The target is the putative ribonuclease VapC.

Target sequence: MKKIQIDTNGYAAFKRNNPIALEILRTAEYIGISVVVIGELLGGFKGGNKEKKNMEELNKFLDSPRVYILQIDEETAEFYAKIYWGLKKKGNPIPSNDMWVAASTMRHGISLFTFDEHFHLIDGLILKNTTF

Starting antibody Fv, with each chain numbered sequentially: VH: EVQLQESGPSLVKPSQTLSLTCSVTGDSGSLDGLSWIRKFPGNKLEYMGYINILGRSYYHPSLKSRISITRDTSKNQYYLQLNSVTTEDTATYYCASKHLDVWGAGTTVTVSS VL: DIVLTQSPATLSVTPGDSVSLSCRASQSVGKYLHWYQQKSHESPRLLIKYASDLESGIPSRFSGSGSGTDFTLSINSVETEDFGMYFCQQSYELPFTFGGGTKLEIK

The two are predicted to dock like this:
Amino acid sequence: MKKIQIDTNGYAAFKRNNPIALEILRTAEYIGISVVVIGELLGGFKGGNKEKKNMEELNKFLDSPRVYILQIDEETAEFYAKIYWGLKKKGNPIPSNDMWVAASTMRHGISLFTFDEHFHLIDGLILKNTTF
Amino acid sequence: EVQLQESGPSLVKPSQTLSLTCSVTGDSGSLDGLSWIRKFPGNKLEYMGYINILGRSYYHPSLKSRISITRDTSKNQYYLQLNSVTTEDTATYYCASKHLDVWGAGTTVTVSS
Amino acid sequence: DIVLTQSPATLSVTPGDSVSLSCRASQSVGKYLHWYQQKSHESPRLLIKYASDLESGIPSRFSGSGSGTDFTLSINSVETEDFGMYFCQQSYELPFTFGGGTKLEIK
């Protein structure tokens, strides 16, 4: 079964009708979205002038039977700590929210769909192929 | 672990409003939304609707005119209201997670004069 | 609404028998078909998700198969704790719908 998580830029690409994002989301049988990603989206909506429309679209996305909201638990924190120290030893810090998204992806044993190159630095993270 | 428990009256008169509460205990932060389901006499199950983590509700079209699903996040409680009940609303009522993988114990409600 | 038709309505067996329960959808639901067990005085318990994926903690004697419109729940060597009601449920679209159930009872 094709199981993915999306990050904030993956959701944004989907809303812009990016053909790669449309195809990946069309074929995925399980679409995870972390509470961290939801927080970033809500924060971004409050900073713009289309909050009502953006909230309606997000609620419709969350209502899909294929969409799963990924919570943060103690096991997620264990993955976060491993990622944090692995990146620190390499001298390759990335934003904290990206580490939480990677941790939640690994915690749930799925792959991550993202266009953000930072995630390639994380050992053990499985990335959804976005190239052919 | 998350645990769900329904509460409310076991007997409601026709034309009244049925009001039920689902209390969430344990790992409440793992709940991604809450659904209400009922089982009629004769073992027919009906999905009534749900409320997502952002507080927006979906309702079964056949109930939309008389159902309300709400929540109080400060109490970890979810609420079902069903207006203008008839004897056809006699059922066991369950709350469950959004994807129906965790269920409460159920509460039986009889609508009778 | 997507109608799910379960057959047979009742299945009488002896412990140790192997059985198959059928669920047929009125339109394709892909793999978005799930199986539940409900024993007397209990709430429904998820057994199989996405047609064939065994839920954590469910004995391996339970298995599911099918896609589209025709689905089967199989129980290899029924045990005494398996008697009760079995429901299929689709999650292809809202509202979710359930089959009418199959009662598995002791012969």
């Amino acid at each position: 079964m094709k199981k993915i998580q999306i990050d904030t830029n993956g959701y944004a690409a989907f809303k812009r009708n990016n053909p790669i994002a449309l195809e990946i989301l069309r074929t995925a049988e399980y679409i995870g979205i972390s509470v961290v990603v939801i927080g970033e989206l809500l924060g971004g909506f409050k900073g713009g002038n289309k909050e009502k429309k953006n909230m309606e679209e997000l609620n419709k996305f969350l209502d899909s039977p294929r969409v799963y909201i990924l919570q943060i638990d103690e096991e997620t924190a264990e993955f976060y700590a491993k990622i944090y120290w692995g990146l620190k030893k390499k001298g390759n810090p990335i934003p904290s929210n990206d580490m939480w998204v990677a941790a939640s992806t690994m915690r749930h044993g799925i792959s991550l769909f993202t266009f953000d190159e930072h995630f390639h630095l994380i050992d053990g993270l499985i990335l959804k192929n976005t190239t052919f | 672990e998350v645990q769900l428990q329904e509460s409310g009256p076991s007997l409601v008169k026709p034309s009244q409003t049925l009001s039920l509460t689902c209390s969430v205990t344990g790992d409440s932060g793992s709940l991604d939304g809450l659904s209400w389901i009922r089982k009629f006499p004769g073992n027919k199950l009906e999905y009534m609707g749900y409320i997502n983590i952002l507080g927006r509700s979906y309702y079964h079209p056949s109930l939309k005119s008389r159902i309300s699903i709400t929540r109080d996040t400060s109490k970890n409680q979810y609420y079902l209201q069903l207006n203008s009940v008839t004897t056809e609303d006699t059922a066991t009522y369950y709350c469950a997670s959004k994807h129906l993988d965790v269920w409460g114990a159920g509460t039986t409600v009889t609508v009778s004069s | 609404d997507i109608v799910l038709t379960q057959s047979p309505a009742t299945l009488s067996v002896t412990p140790g028998d192997s059985v198959s329960l059928s669920c047929r959808a009125s339109q394709s639901v892909g793999k978005y078909l799930h199986w539940y067990q409900q024993k007397s005085h209990e709430s429904p318990r998820l057994l199989i998700k996405y047609a064939s994926d065994l839920e954590s903690g469910i004995p391996s004697r339970f298995s599911g198969s099918g896609s589209g419109t025709d689905f089967t729940l199989s129980i290899n060597s029924v045990e005494t704790e398996d008697f009760g009601m079995y429901f299929c449920q689709q999650s292809y679209e809202l509202p979710f719908t359930f089959g009418g159930g199959t009662k598995l009872e002791i012969k």

All structures and binding outcomes here are predictions from modelled complexes, not measurements.

## Round 1: CDR-H1

What does heavy Asp32Glu do? Predicted affinity increases. Aspartate rests against target Ile69; glutamate keeps that contact, adds target Tyr68 and hydrogen-bonds to the Ile69 backbone, probably thanks to its extra methylene. Elsewhere, heavy Ile53 gains contact with target Leu62, while heavy His99 loses a hydrogen bond to the backbone of target Pro65. This design becomes the template, the running best on which new mutations are made.

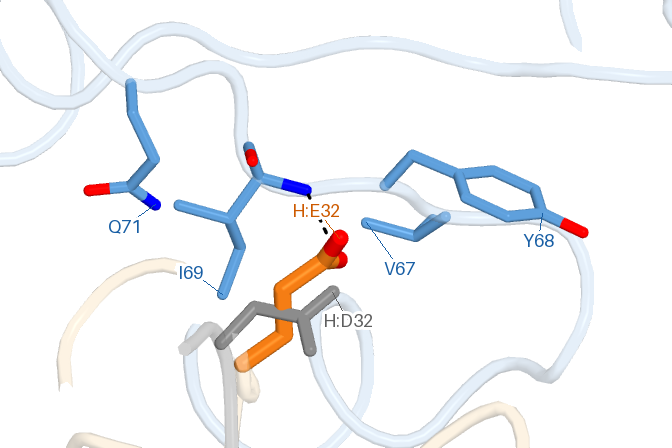
Heavy Asp32Glu, with the old side chain gray, the new one orange, and target Val67, Tyr68, Ile69 and Gln71 blue. Each close-up shows one of several predicted models, with close polar atoms joined by dashes; the discussion ignores those that don't recur across predictions.

## Round 2: CDR-H2

How does heavy Tyr50Lys/Ile53Val fare? Computed binding goes down sharply, so the template stays. Tyrosine lies against target Asp63 and hydrogen-bonds to it, whereas lysine forms a salt bridge and bonds to its backbone. The smaller valine keeps target Ile69 but loses Leu62. The new charge pair apparently cannot make up for the lost ring and hydrophobic bulk, though either mutation could be responsible.

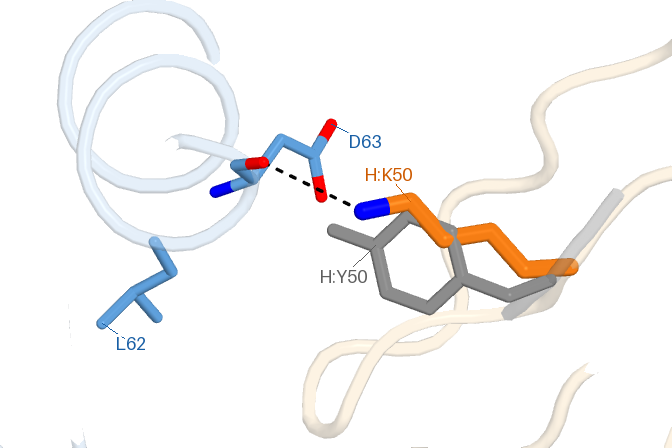
Heavy Tyr50Lys beside target Leu62 and Asp63.

## Round 3: CDR-L3

What follows from light Tyr92Leu/Phe96Leu? The modelled interface improves, and both mutations join the template. Light Tyr92 only grazes target Pro65, and its replacement has no lasting contact. Light Leu96 meets Pro65 as phenylalanine does. Meanwhile, light Leu94 gains target Asp63, and heavy Ile53 loses target Leu62. Smaller side chains may let the loop settle differently, but neither mutation can be credited alone.

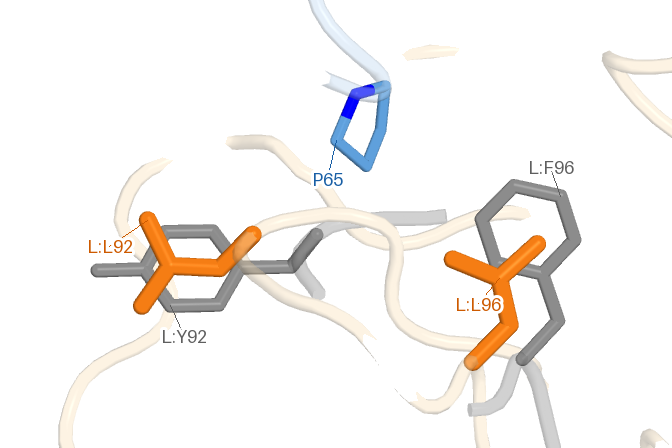
Light Tyr92Leu/Phe96Leu with target Pro65.

## Round 4: CDR-H2 and CDR-L1

What happens with heavy Arg56Ser and light Lys31Ile? The design is predicted to bind better and becomes the template. Arginine's salt bridge to target Glu56 disappears, as does lysine's to target Glu29, yet serine still touches target Asn59 and isoleucine lies against Glu29. Those bridges may be worth little, since pairing long, charged side chains costs both hydration and flexibility.

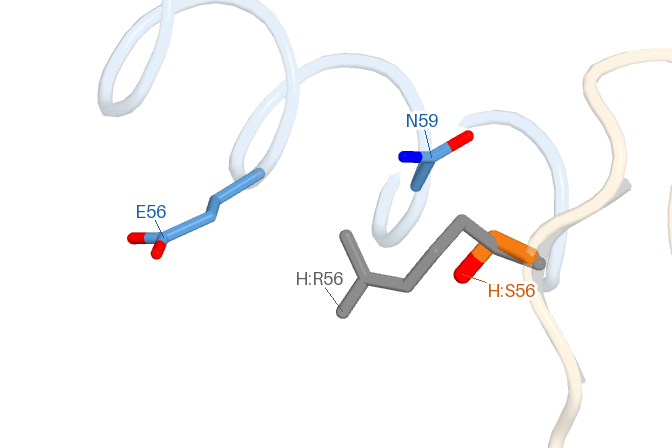
Heavy Arg56Ser near target Glu56 and Asn59.

## Round 5: CDR-H1

Where does heavy Gly29Ser/Glu32Leu lead? Predicted affinity decreases steeply, and the pair is dropped. Serine preserves glycine's backbone hydrogen bond to target Gln71. Leucine touches target Ile69 and Gln71, but gives up Tyr68 and the bond to the Ile69 backbone, which a hydrocarbon side chain cannot make. That loss plausibly outweighs the new contacts of light Tyr32 with target Glu29 and light Leu94 with target Pro65, although replacing a flexible glycine may also matter.

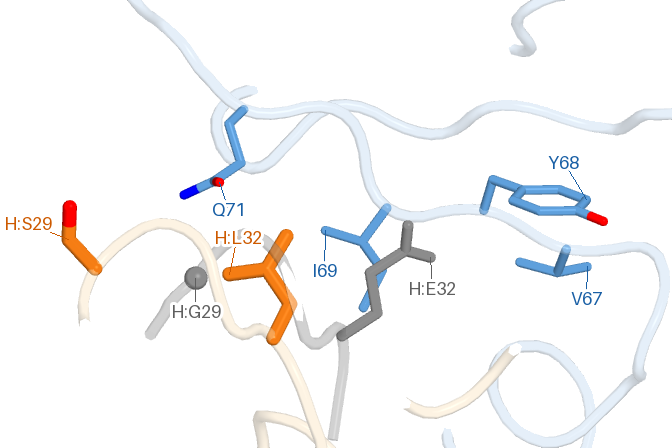
Heavy Gly29Ser/Glu32Leu with target Tyr68, Ile69 and Gln71.

## Round 6: CDR-H3 and CDR-L1

What is the effect of heavy Lys98Arg with light Tyr32Trp? The pair is predicted to diminish binding and is not kept. Lysine hydrogen-bonds to the backbone of target Leu62, Ser64 and Val67; arginine trades Val67 for Asp63. Tryptophan retains target Arg66 and adds Glu29, and light Leu94 reaches target Pro65. However, heavy Asn52 loses its hydrogen bond to target Asp63, and heavy Leu54 loses target Leu42. Lysine's compact ammonium group may fit these backbone carbonyls better than a broad guanidinium does.

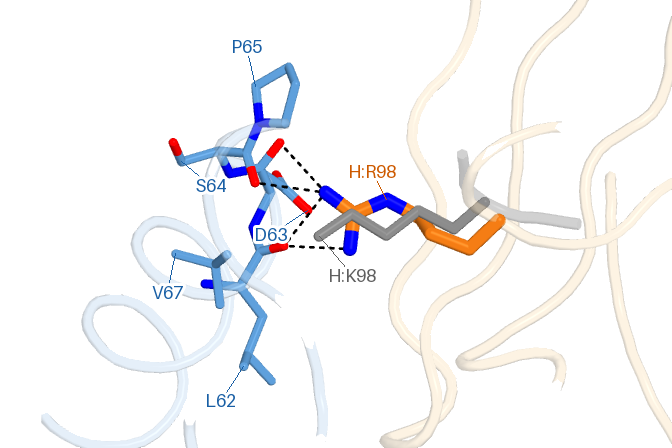
Heavy Lys98Arg among target Leu62, Asp63, Ser64, Pro65 and Val67.

## Round 7: CDR-H1 and CDR-H2

How does the template respond to heavy Glu32Arg/Leu54Arg? The modelled interface deteriorates severely, and neither mutation is retained. In the template, heavy Glu32 bonds to the backbone of target Ile69, and heavy Leu54 nestles among target Leu42, Leu58 and Leu62. The variant cannot be placed reliably, so its contacts are unknown. Reversing one charge and bringing another to a hydrophobic patch are both plausible causes.

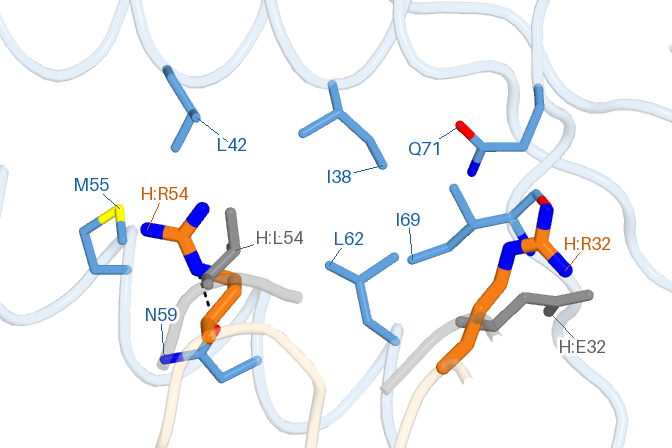
Heavy Glu32Arg/Leu54Arg with target residues including Leu42, Leu62 and Ile69.

## Round 8: CDR-H1 and CDR-L3

What about heavy Glu32Arg with light Leu96Pro? This design is predicted to bind far worse, leaving the template unchanged. Its position on the target is too uncertain to assign contacts. Light Leu96 only brushes target Pro65 in the template, so suspicion falls on losing the glutamate's hold on target Tyr68 and Ile69. Proline could also distort the light loop.

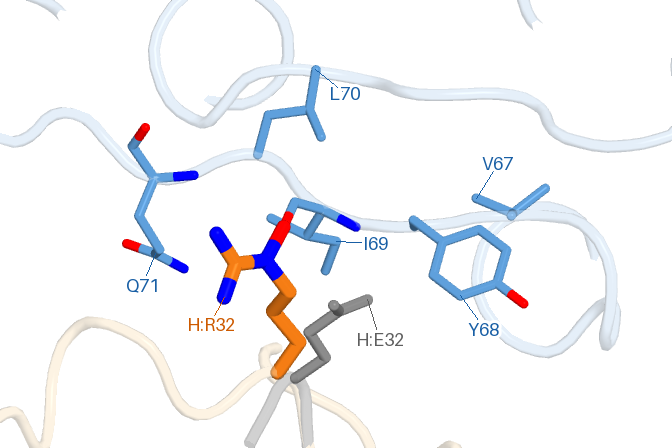
Heavy Glu32Arg alongside target Val67 through Gln71.

## Round 9: CDR-H2

What comes of heavy Tyr50Pro/Leu54Thr? Computed binding goes down a long way, and the template stands. Proline keeps neither tyrosine's hydrogen bond nor its contact with target Asp63. Threonine leaves target Leu42, Leu58 and Leu62, instead touching Met55 and hydrogen-bonding to Asn59. A small polar residue seems a poor match for the leucine patch, and proline may disturb the binder's backbone as well.

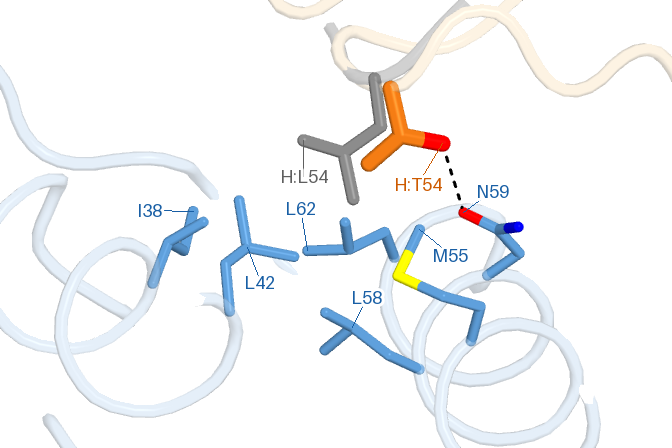
Heavy Leu54Thr with target Leu42, Met55, Leu58, Asn59 and Leu62.

## Round 10: CDR-L1 and CDR-L3

How does light Tyr32Asn/Ser91Ala compare? It is predicted to boost binding, and both mutations enter the template. Tyrosine leans on target Arg66, whereas asparagine only skims Arg66 and Glu29. Alanine, like serine, makes faint contact with target Pro65, and also grazes Arg66. These direct contacts do not explain the gain. It may come from neighbours, since light Ile31 now reaches target Met1 and light Leu94 reaches target Pro65.

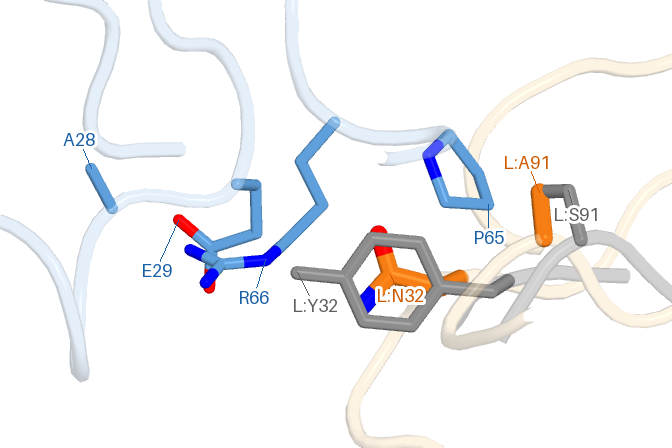
Light Tyr32Asn/Ser91Ala near target Ala28, Glu29, Pro65 and Arg66.

## Round 11: CDR-H3 and CDR-L3

What do heavy Lys98Met and light Leu96Ala do together? Predicted affinity decreases greatly, so both are discarded. The model offers no dependable arrangement for this complex. Methionine, though, lacks the amine that lysine presents to the backbone of target Leu62, Ser64 and Val67, and alanine has less surface than leucine to lay against target Pro65. Either loss could contribute.

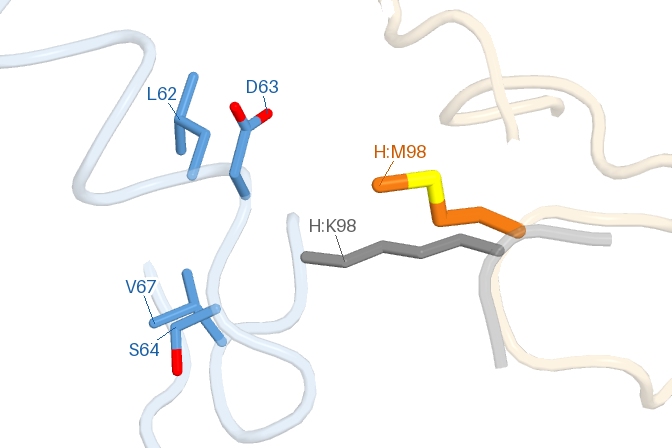
Heavy Lys98Met with target Leu62, Asp63, Ser64 and Val67.

## Round 12: CDR-H2 and CDR-L3

How does heavy Tyr58Phe perform with light Glu93Phe? Computed binding holds roughly level, and the template is unchanged. Before and after, heavy position 58 just brushes target Asp63, and light position 93 just brushes target Pro65. Such marginal contacts may explain why removing a hydroxyl and a charge has little net effect.

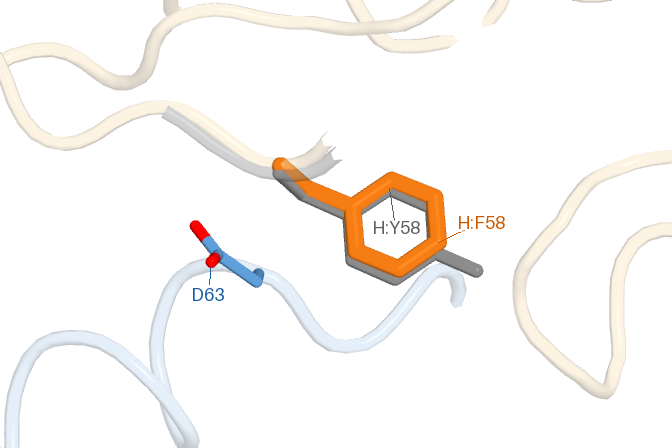
Heavy Tyr58Phe near target Asp63.

## Round 13: CDR-H1 and CDR-H2

What results from heavy Glu32Leu/Tyr58Arg? The modelled interface deteriorates markedly, and the pair is set aside. Arginine turns tyrosine's glancing contact with target Asp63 into a salt bridge. Leucine again touches target Ile69 and Gln71 while forfeiting Tyr68 and the Ile69 backbone bond. The parallel with round 5 points to the missing glutamate, without isolating it.

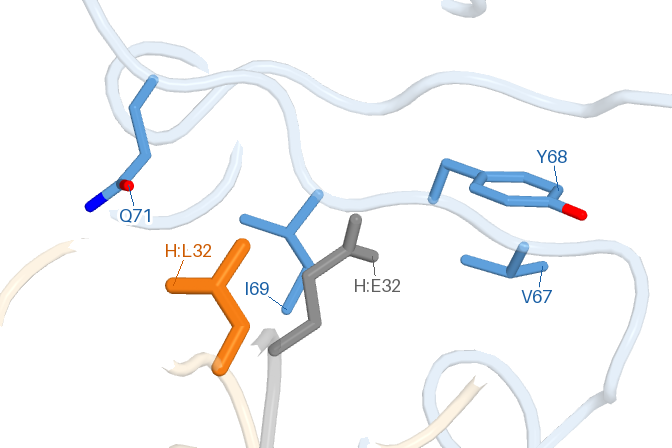
Heavy Glu32Leu beside target Val67, Tyr68, Ile69 and Gln71.

## Round 14: CDR-H2

What does heavy Ser56Lys/Tyr58Phe bring? Predicted affinity stays about the same, so the template is retained. Lysine touches target Asn59 as serine does, and phenylalanine, like tyrosine, scarcely reaches target Asp63. Heavy Tyr50 regains a hydrogen bond to Asp63 that the current template lacks, with no evident net benefit.

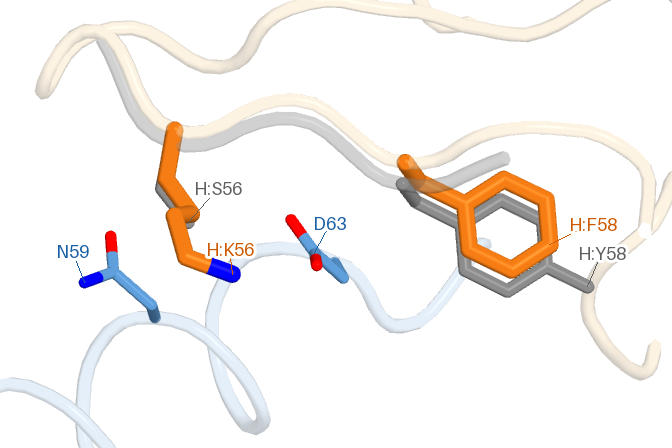
Heavy Ser56Lys/Tyr58Phe with target Asn59 and Asp63.

## What the predictions favor

The best design is the template from round 10, carrying heavy Asp32Glu/Arg56Ser and light Lys31Ile/Tyr32Asn/Ser91Ala/Tyr92Leu/Phe96Leu. It is predicted to bind far better than the starting antibody, and its interface is modelled with confidence.

Final sequence: VH: EVQLQESGPSLVKPSQTLSLTCSVTGDSGSLEGLSWIRKFPGNKLEYMGYINILGSSYYHPSLKSRISITRDTSKNQYYLQLNSVTTEDTATYYCASKHLDVWGAGTTVTVSS VL: DIVLTQSPATLSVTPGDSVSLSCRASQSVGINLHWYQQKSHESPRLLIKYASDLESGIPSRFSGSGSGTDFTLSINSVETEDFGMYFCQQALELPLTFGGGTKLEIK

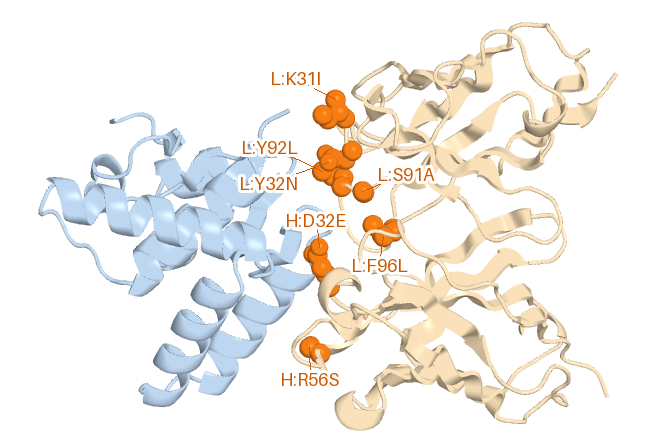
The whole final complex, with the target pale blue, the binder pale orange and side chains that differ from the start as orange spheres.

The predictions favor polar side chains that reach the target's backbone: glutamate at heavy 32 for target Ile69, and lysine at heavy 98 for target Leu62, Ser64 and Val67, supported by heavy His99 at target Val67 and Tyr68. They also favor hydrophobic bulk, with heavy Leu54 in the target's leucine patch, heavy Ile53 on target Ile69 and heavy Tyr50 against target Asp63. Heavy Asn52 adds hydrogen bonds to target Asn59 and Asp63.

On the light chain, the favored design places Ile31 against target Met1 and Glu29, Tyr50 against target Met1 and Tyr68, and Leu94 and Leu96 around target Pro65, with smaller residues than at the start in positions 32, 91 and 92. Heavy 56 and light 93 appear tolerant, and heavy 58 accepts phenylalanine.

The predictions argue against leucine or arginine at heavy 32, polar or charged residues at heavy 54, replacing heavy Tyr50 or Lys98, and trading established contacts for salt bridges. Only heavy Asp32Glu is tested alone, so the other preferences are inferences from paired mutations and modelled contacts.